Client: The target is the antitoxin VbhA domain-containing protein from Rhizobiaceae.

Its sequence is: MSWKSKVIGCFGNVDSSSRTLDEGNARDLILEAKIAGASFEELEREMVWNLYRKGATREQMDKQIDHARRLWSPS

The starting nanobody, numbered sequentially along the chain, is: QVQLVESGGGLVQPGGSLRLSCVASGFSVSTLDSYYMGWFRQAPGKEREGLSLITVLGGGETSYSDSVKGRFTISRDNAKNTVYLQMNSLKPEDTAVYYCVAILGYGGRYYLYWGQGTQVTVSS

Predicted starting complex, target first:
């Protein structure tokens, strides 16, 4: 099963009463994507699609993609 | 200012086809880090539904919801800053207002813009 199928479960919840809860799963997904040879741009495109089709606001999209970017390139 | 203008909606019989167009203007593509366009729809009494997205800045990657996959096709014409939605095998449940959406990424942020919507009615 590809890492793409896991994106919505890790980053796609846009319900205002919910939160992106499992940072460990997000890190595992990112590692899986990197091992598969994906770029951050590929992850970003998948996140944009999943957040967009779930009706994410601009703020939700900014927050989730920024979170993924930080996990992708920790410093 | 960013403007999105949809066209191509109307009344069509079940099994018919329509092609929607959306022209985007009011911004410079060269200032963007990312740029996507897509289509939503909303029927009375129902939640809005994301249908399709295409990468405008980049390789033209497309995504579709399961409800329209195989029947609808999104495409782009970057020279005209326009995207299209070819809708085939239309059903009464496709009746809705269809909105064009642009997602512009710059300055570390995403900006979402919606068009005014175009009515599609599938009825005998």

Consultant: All structures and changes in binding here are computed predictions, not measurements.

Client: What does leucine 112 to glutamate, in the binder's CDR3 loop, do?

Consultant: It is predicted to impair binding. Leu112 rests against the target's Arg58, and although glutamate could in principle pair with arginine, the variant has no reliable bound arrangement. The site may prefer a nonpolar group beside the arginine's hydrocarbon stem. Leucine stays.

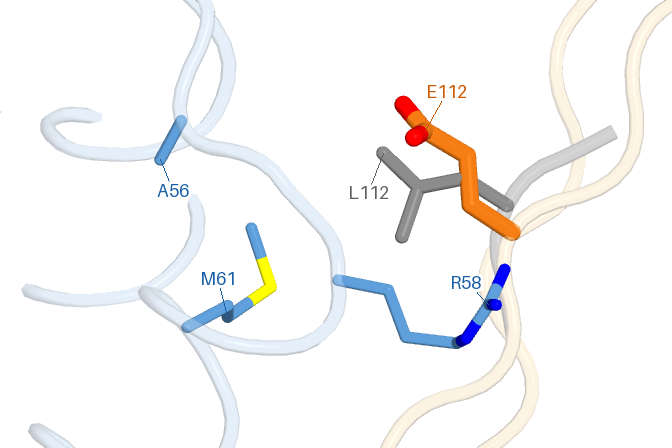
Leucine 112 to glutamate, with the old side chain gray, the new one orange, and the target's Ala56, Arg58 and Met61 blue. Throughout, dashed lines are the polar contacts of just the one model drawn; the text goes by what most predictions agree on, which may be fewer bonds.

Client: And tyrosine 110 to glycine, in the same loop?

Consultant: Binding is predicted to be severely impaired. The binder's Tyr110 lies against the target's Val48, Met61 and Ile65, hydrogen-bonds to Glu44 and has a backbone hydrogen bond with Asp62. The variant cannot be placed confidently, probably because glycine leaves that hydrophobic patch uncovered.

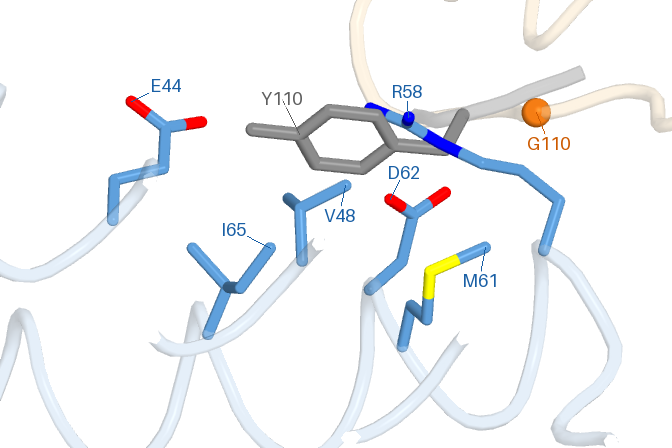
Tyrosine 110 to glycine, among the target's Glu44, Val48, Met61, Asp62 and Ile65.

Client: What about tyrosine 111 to alanine with leucine 112 to phenylalanine?

Consultant: Predicted binding is essentially unchanged. Both original CDR3 residues touch the target's Arg58. Ala111 loses that contact, while Phe112 keeps it and also reaches Met61. Elsewhere, the binder's Leu53 leaves the target's Val48. Gains and losses may cancel, and neither substitution is kept.

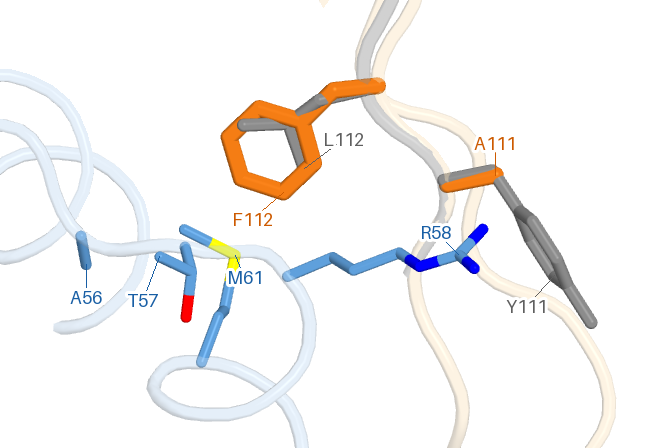
Tyrosine 111 to alanine and leucine 112 to phenylalanine, near the target's Arg58 and Met61.

Client: How does tyrosine 110 to arginine fare?

Consultant: This substitution is predicted to impair binding, and its new contacts are uncertain. Arginine might seem suited to the target's Glu44 and Asp62, but its charged tip is presumably a poor replacement for an aromatic ring against Val48, Met61 and Ile65.

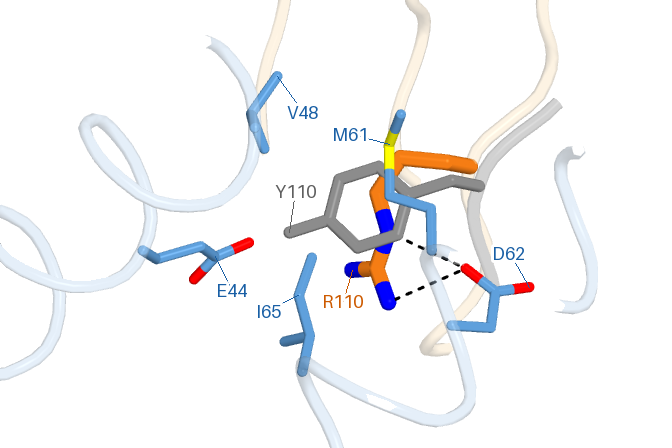
Tyrosine 110 to arginine, with the target's Glu44, Val48, Met61, Asp62 and Ile65.

Client: Suppose we combine glycine 38 to methionine in CDR1 with leucine 53 to tryptophan in CDR2?

Consultant: The pair is predicted to impair binding greatly. The binder's Gly38 only grazes the target's Tyr52, while its Leu53 nestles against the target's Val48, Trp49 and Tyr52. No dependable complex emerges for the variant. Two larger side chains may crowd this area, though neither can be blamed alone.

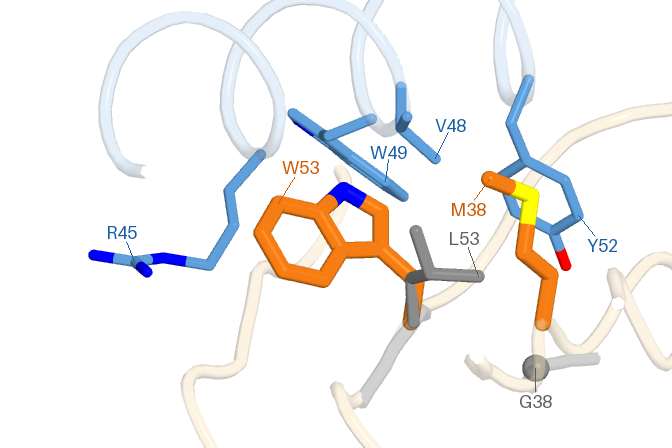
Glycine 38 to methionine and leucine 53 to tryptophan, overlaid on the earlier design's pose beside the target's Val48, Trp49 and Tyr52.

Client: And glycine 38 to isoleucine with leucine 53 to isoleucine?

Consultant: Again the prediction is much impaired binding, with no trustworthy placement on the target. Isoleucine adds bulk at binder position 38 and moves the branch nearer the backbone at 53. Either could spoil the fit around the target's Tyr52. The starting nanobody remains the best design so far.

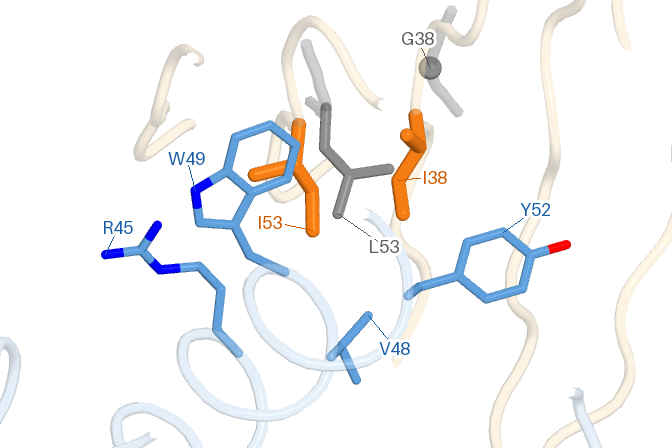
Glycine 38 to isoleucine and leucine 53 to isoleucine, by the target's Val48, Trp49 and Tyr52.

Client: What happens with valine 101 to threonine, in CDR3?

Consultant: It is predicted to improve binding. Val101 sits against the target's Tyr52, and Thr101 preserves that contact while adding a hydrogen bond to it. Threonine has nearly valine's shape with a hydroxyl replacing a methyl, so it likely gains the bond without disturbing the fit. This becomes the best design so far.

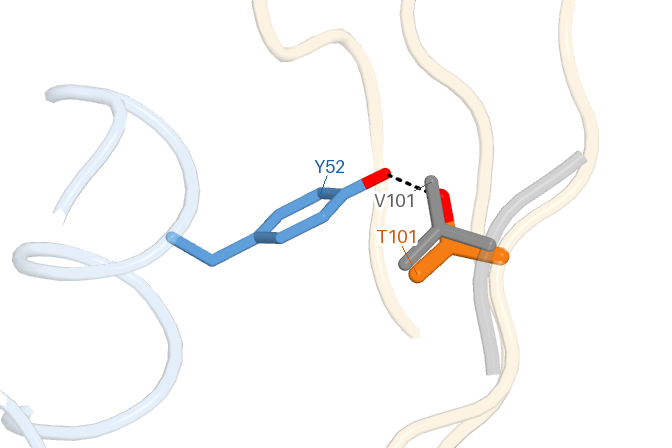
Valine 101 to threonine, beside the target's Tyr52.

Client: From there, what of tyrosine 36 to aspartate in CDR1, plus leucine 53 to isoleucine?

Consultant: Together they are predicted to impair binding sharply. The binder's Tyr36 leans on the target's Arg45 and Val48, adjoining the patch covered by the binder's Leu53. Losing the ring and reshaping the leucine may break up that surface, but the variant's position is too uncertain to tell, and the two effects cannot be separated.

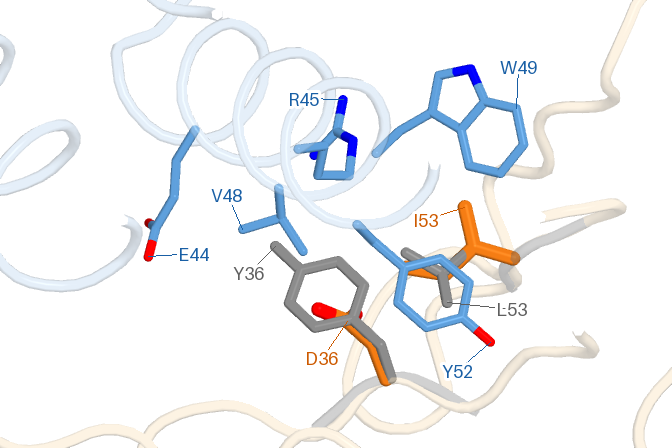
Tyrosine 36 to aspartate and leucine 53 to isoleucine, overlaid on the earlier design's pose near the target's Arg45, Val48, Trp49 and Tyr52.

Client: What about glutamate 61 to serine, in the binder's CDR2?

Consultant: That is predicted to impair binding. Glu61 lies along the target's Arg45, which serine scarcely reaches. The shorter side chain probably gives up useful contact surface, and it is not kept.

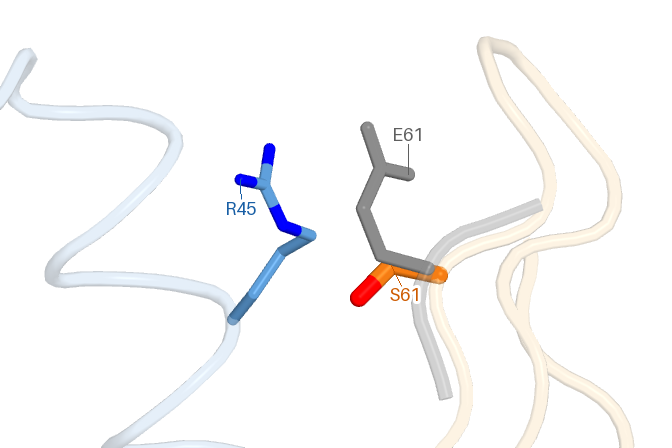
Glutamate 61 to serine, next to the target's Arg45.

Client: And glutamate 61 to tyrosine, together with glycine 107 to arginine in CDR3?

Consultant: Binding is predicted to improve. The binder's Tyr61 keeps the contact with the target's Arg45, and an aromatic ring can offer arginine a broad, favorable face. Binder position 107 has no lasting target contact before or after. That makes tyrosine the easier explanation, but no variant isolates it. Both substitutions are carried forward.

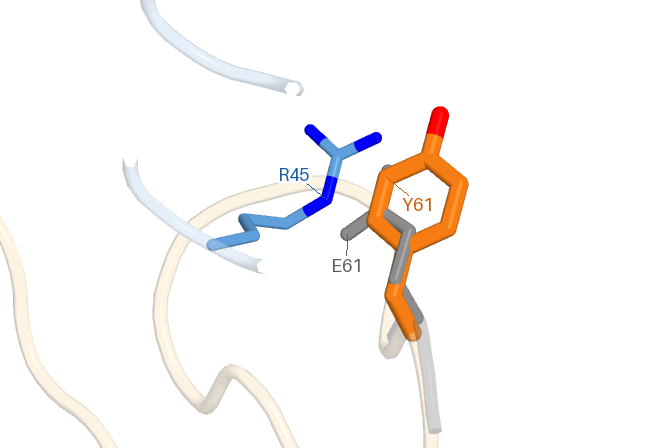
Glutamate 61 to tyrosine, next to the target's Arg45.

Client: How does leucine 112 to glutamate do on this background?

Consultant: Here it is predicted to impair binding strongly. Glu112 gives up leucine's contact with the target's Arg58 and merely brushes Tyr52 and Ala56. The binder's Phe40 also loses a backbone hydrogen bond with the target's Tyr52. A nearby opposite charge does not guarantee a salt bridge.

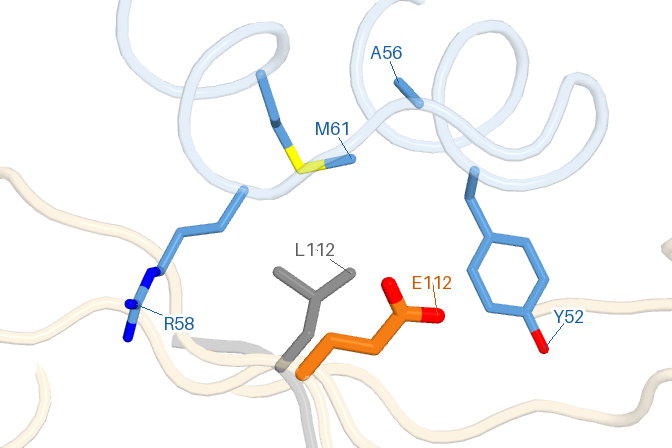
Leucine 112 to glutamate, with the target's Tyr52, Ala56, Arg58 and Met61.

Client: What does arginine 109 to tyrosine, in CDR3, do?

Consultant: It leaves predicted binding about where it is. The binder's Arg109 forms a salt bridge with the target's Asp62, whereas Tyr109 simply rests against that residue. The bridge may contribute little, or the ring may compensate. Arginine stays.

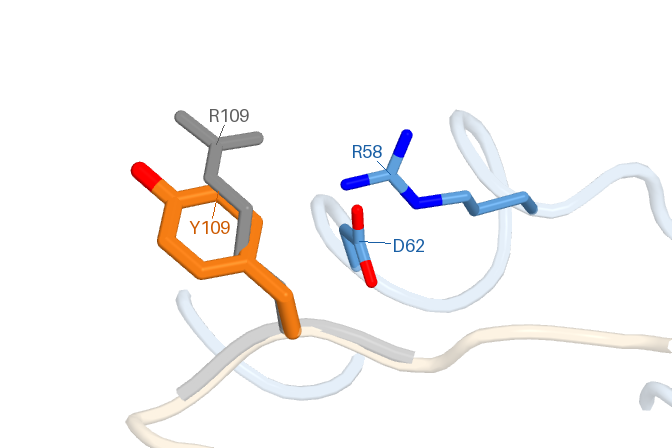
Arginine 109 to tyrosine, near the target's Arg58 and Asp62.

Client: And threonine 55 to isoleucine, in CDR2?

Consultant: This variant is predicted to impair binding markedly. Thr55 sits against the target's Arg45, but isoleucine hardly meets it. The binder also loses the backbone hydrogen bond from its Phe40 to the target's Tyr52, and the contact from its Ser65 to the target's Trp49. The larger nonpolar group may shift how the nanobody sits.

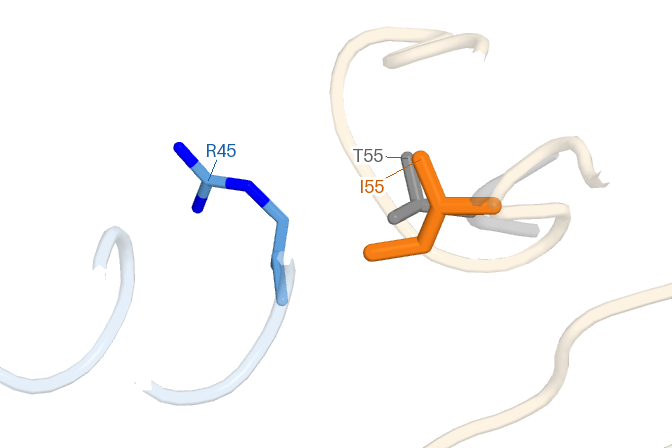
Threonine 55 to isoleucine, beside the target's Arg45.

Client: What about tyrosine 61 to aspartate with threonine 101 to valine?

Consultant: Predicted binding is greatly impaired. The binder's Asp61 still touches the target's Arg45 and even gains a salt bridge, but Val101 lacks the hydrogen bond to the target's Tyr52. The binder's Thr55 also leaves Arg45, while its Ile103 picks up the target's Val48. Undoing the earlier threonine gain plausibly explains part of the loss, and the new bridge does not rescue the pair.

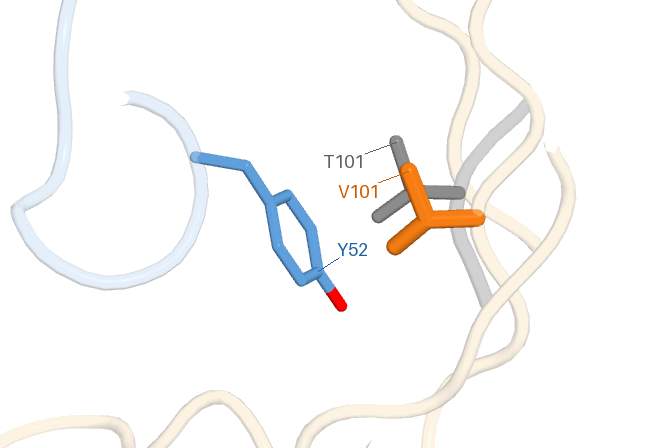
Threonine 101 to valine, beside the target's Tyr52.

Client: How about tyrosine 110 to phenylalanine and tyrosine 111 to phenylalanine?

Consultant: No appreciable change in binding is predicted. Phe110 loses the hydrogen bond to the target's Glu44 but still touches it, retaining the contacts with Val48, Met61 and Ile65 and the backbone bond with Asp62. The binder's Tyr36 now hydrogen-bonds to Glu44, while its Phe111 only skims the target's Arg58. This suggests that the ring at 110 matters more than its hydroxyl. Both tyrosines stay.

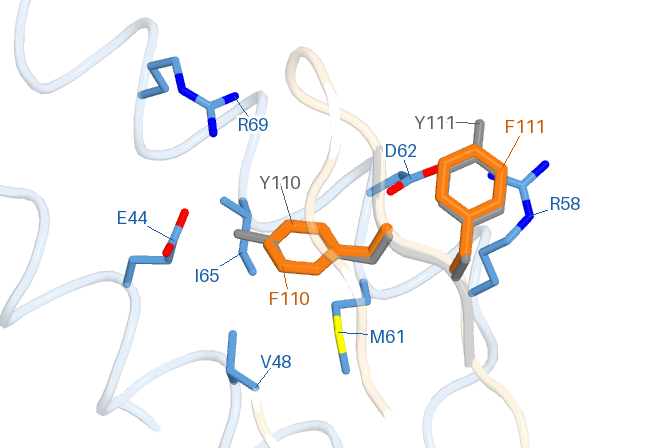
Tyrosine 110 to phenylalanine and tyrosine 111 to phenylalanine, with the target's Glu44, Val48, Arg58, Met61 and Ile65.

Client: What happens with glycine 105 to lysine, in CDR3?

Consultant: The substitution is predicted to improve binding. Gly105 makes no consistent target contact, whereas lysine reaches the target's Glu44 and forms a salt bridge. It also comes near the target's positively charged Arg69, but the attraction apparently outweighs that repulsion. This is now the best design so far.

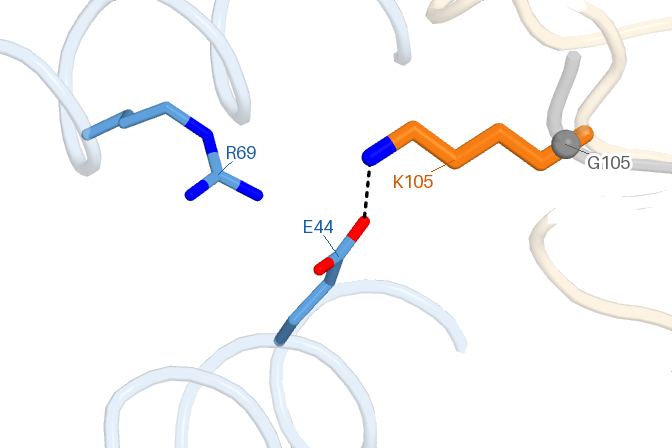
Glycine 105 to lysine, with the target's Glu44 and Arg69.

Client: And leucine 112 to aspartate?

Consultant: It is predicted to impair binding heavily. Unlike leucine, Asp112 makes only glancing contact with the target's Arg58. The binder's Tyr110 loses its backbone hydrogen bond with that arginine, and its Ser65 leaves the target's Trp49, although its Phe40 gains contact with the target's Arg53. As with glutamate, an acid seems unable to replace the nonpolar surface here.

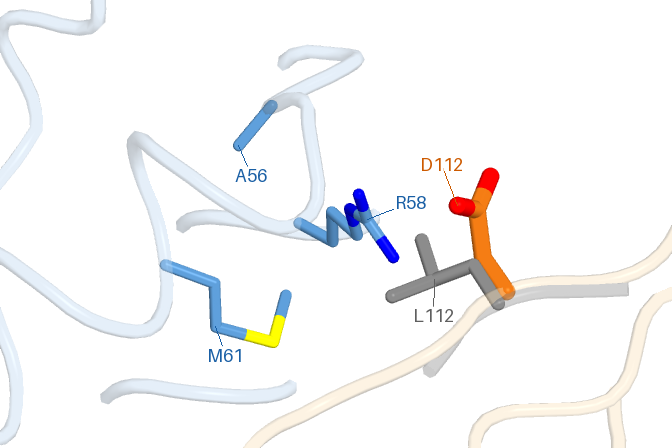
Leucine 112 to aspartate, near the target's Ala56, Arg58 and Met61.

Client: What does serine 28 to threonine, in CDR1, do?

Consultant: Predicted binding holds steady. Neither residue keeps any regular contact with the target, so the extra methyl probably matters little. The binder's Arg109 gains some contact with the target's Asp62, with no evident benefit, and serine stays.

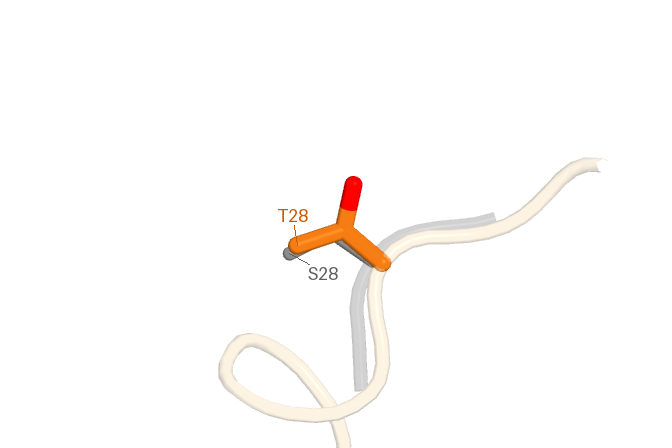
Serine 28 to threonine, with no target residue close enough to be drawn.

Client: Which design is best overall?

Consultant: It carries glutamate 61 to tyrosine, valine 101 to threonine, glycine 105 to lysine and glycine 107 to arginine. Together these are predicted to improve binding greatly over the start, with a confidently modelled interface.

Its sequence is: QVQLVESGGGLVQPGGSLRLSCVASGFSVSTLDSYYMGWFRQAPGKEREGLSLITVLGGGYTSYSDSVKGRFTISRDNAKNTVYLQMNSLKPEDTAVYYCTAILKYRGRYYLYWGQGTQVTVSS

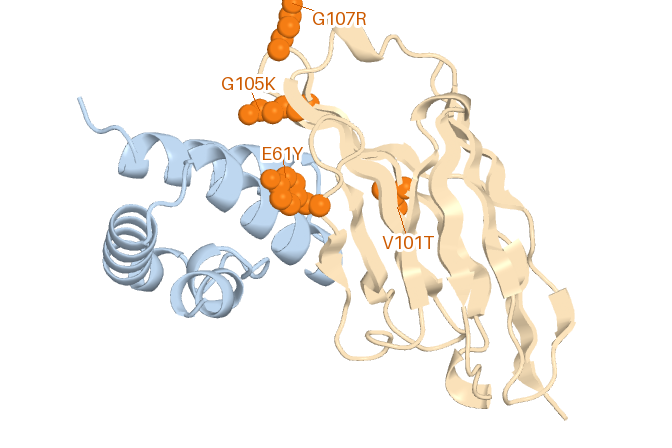
The whole final complex, with the target pale blue, the binder pale orange, and side chains that differ from the start as orange spheres.

Client: So what does this target want from a binder?

Consultant: The predictions favor close hydrophobic and aromatic cover of its helices. The binder's Tyr36 and Leu53 meet the target's Val48, and its Phe40, Leu53 and Ile103 gather around the target's Tyr52, where a threonine at binder position 101 adds a hydrogen bond. Binder position 110 favors an aromatic ring over the target's Val48, Met61 and Ile65, and 112 a nonpolar side chain against the target's Arg58. The favored design also sets its Thr55 and Tyr61 against the target's Arg45, and pairs its Lys105 with the target's Glu44.

On the binder, the predictions argue against acids at 112, glycine or arginine at 110, isoleucine at 55 and serine at 61. They also disfavor replacing Leu53 while enlarging Gly38 or putting aspartate at 36. Charge pairing looks most useful where it adds a contact without sacrificing an existing close fit.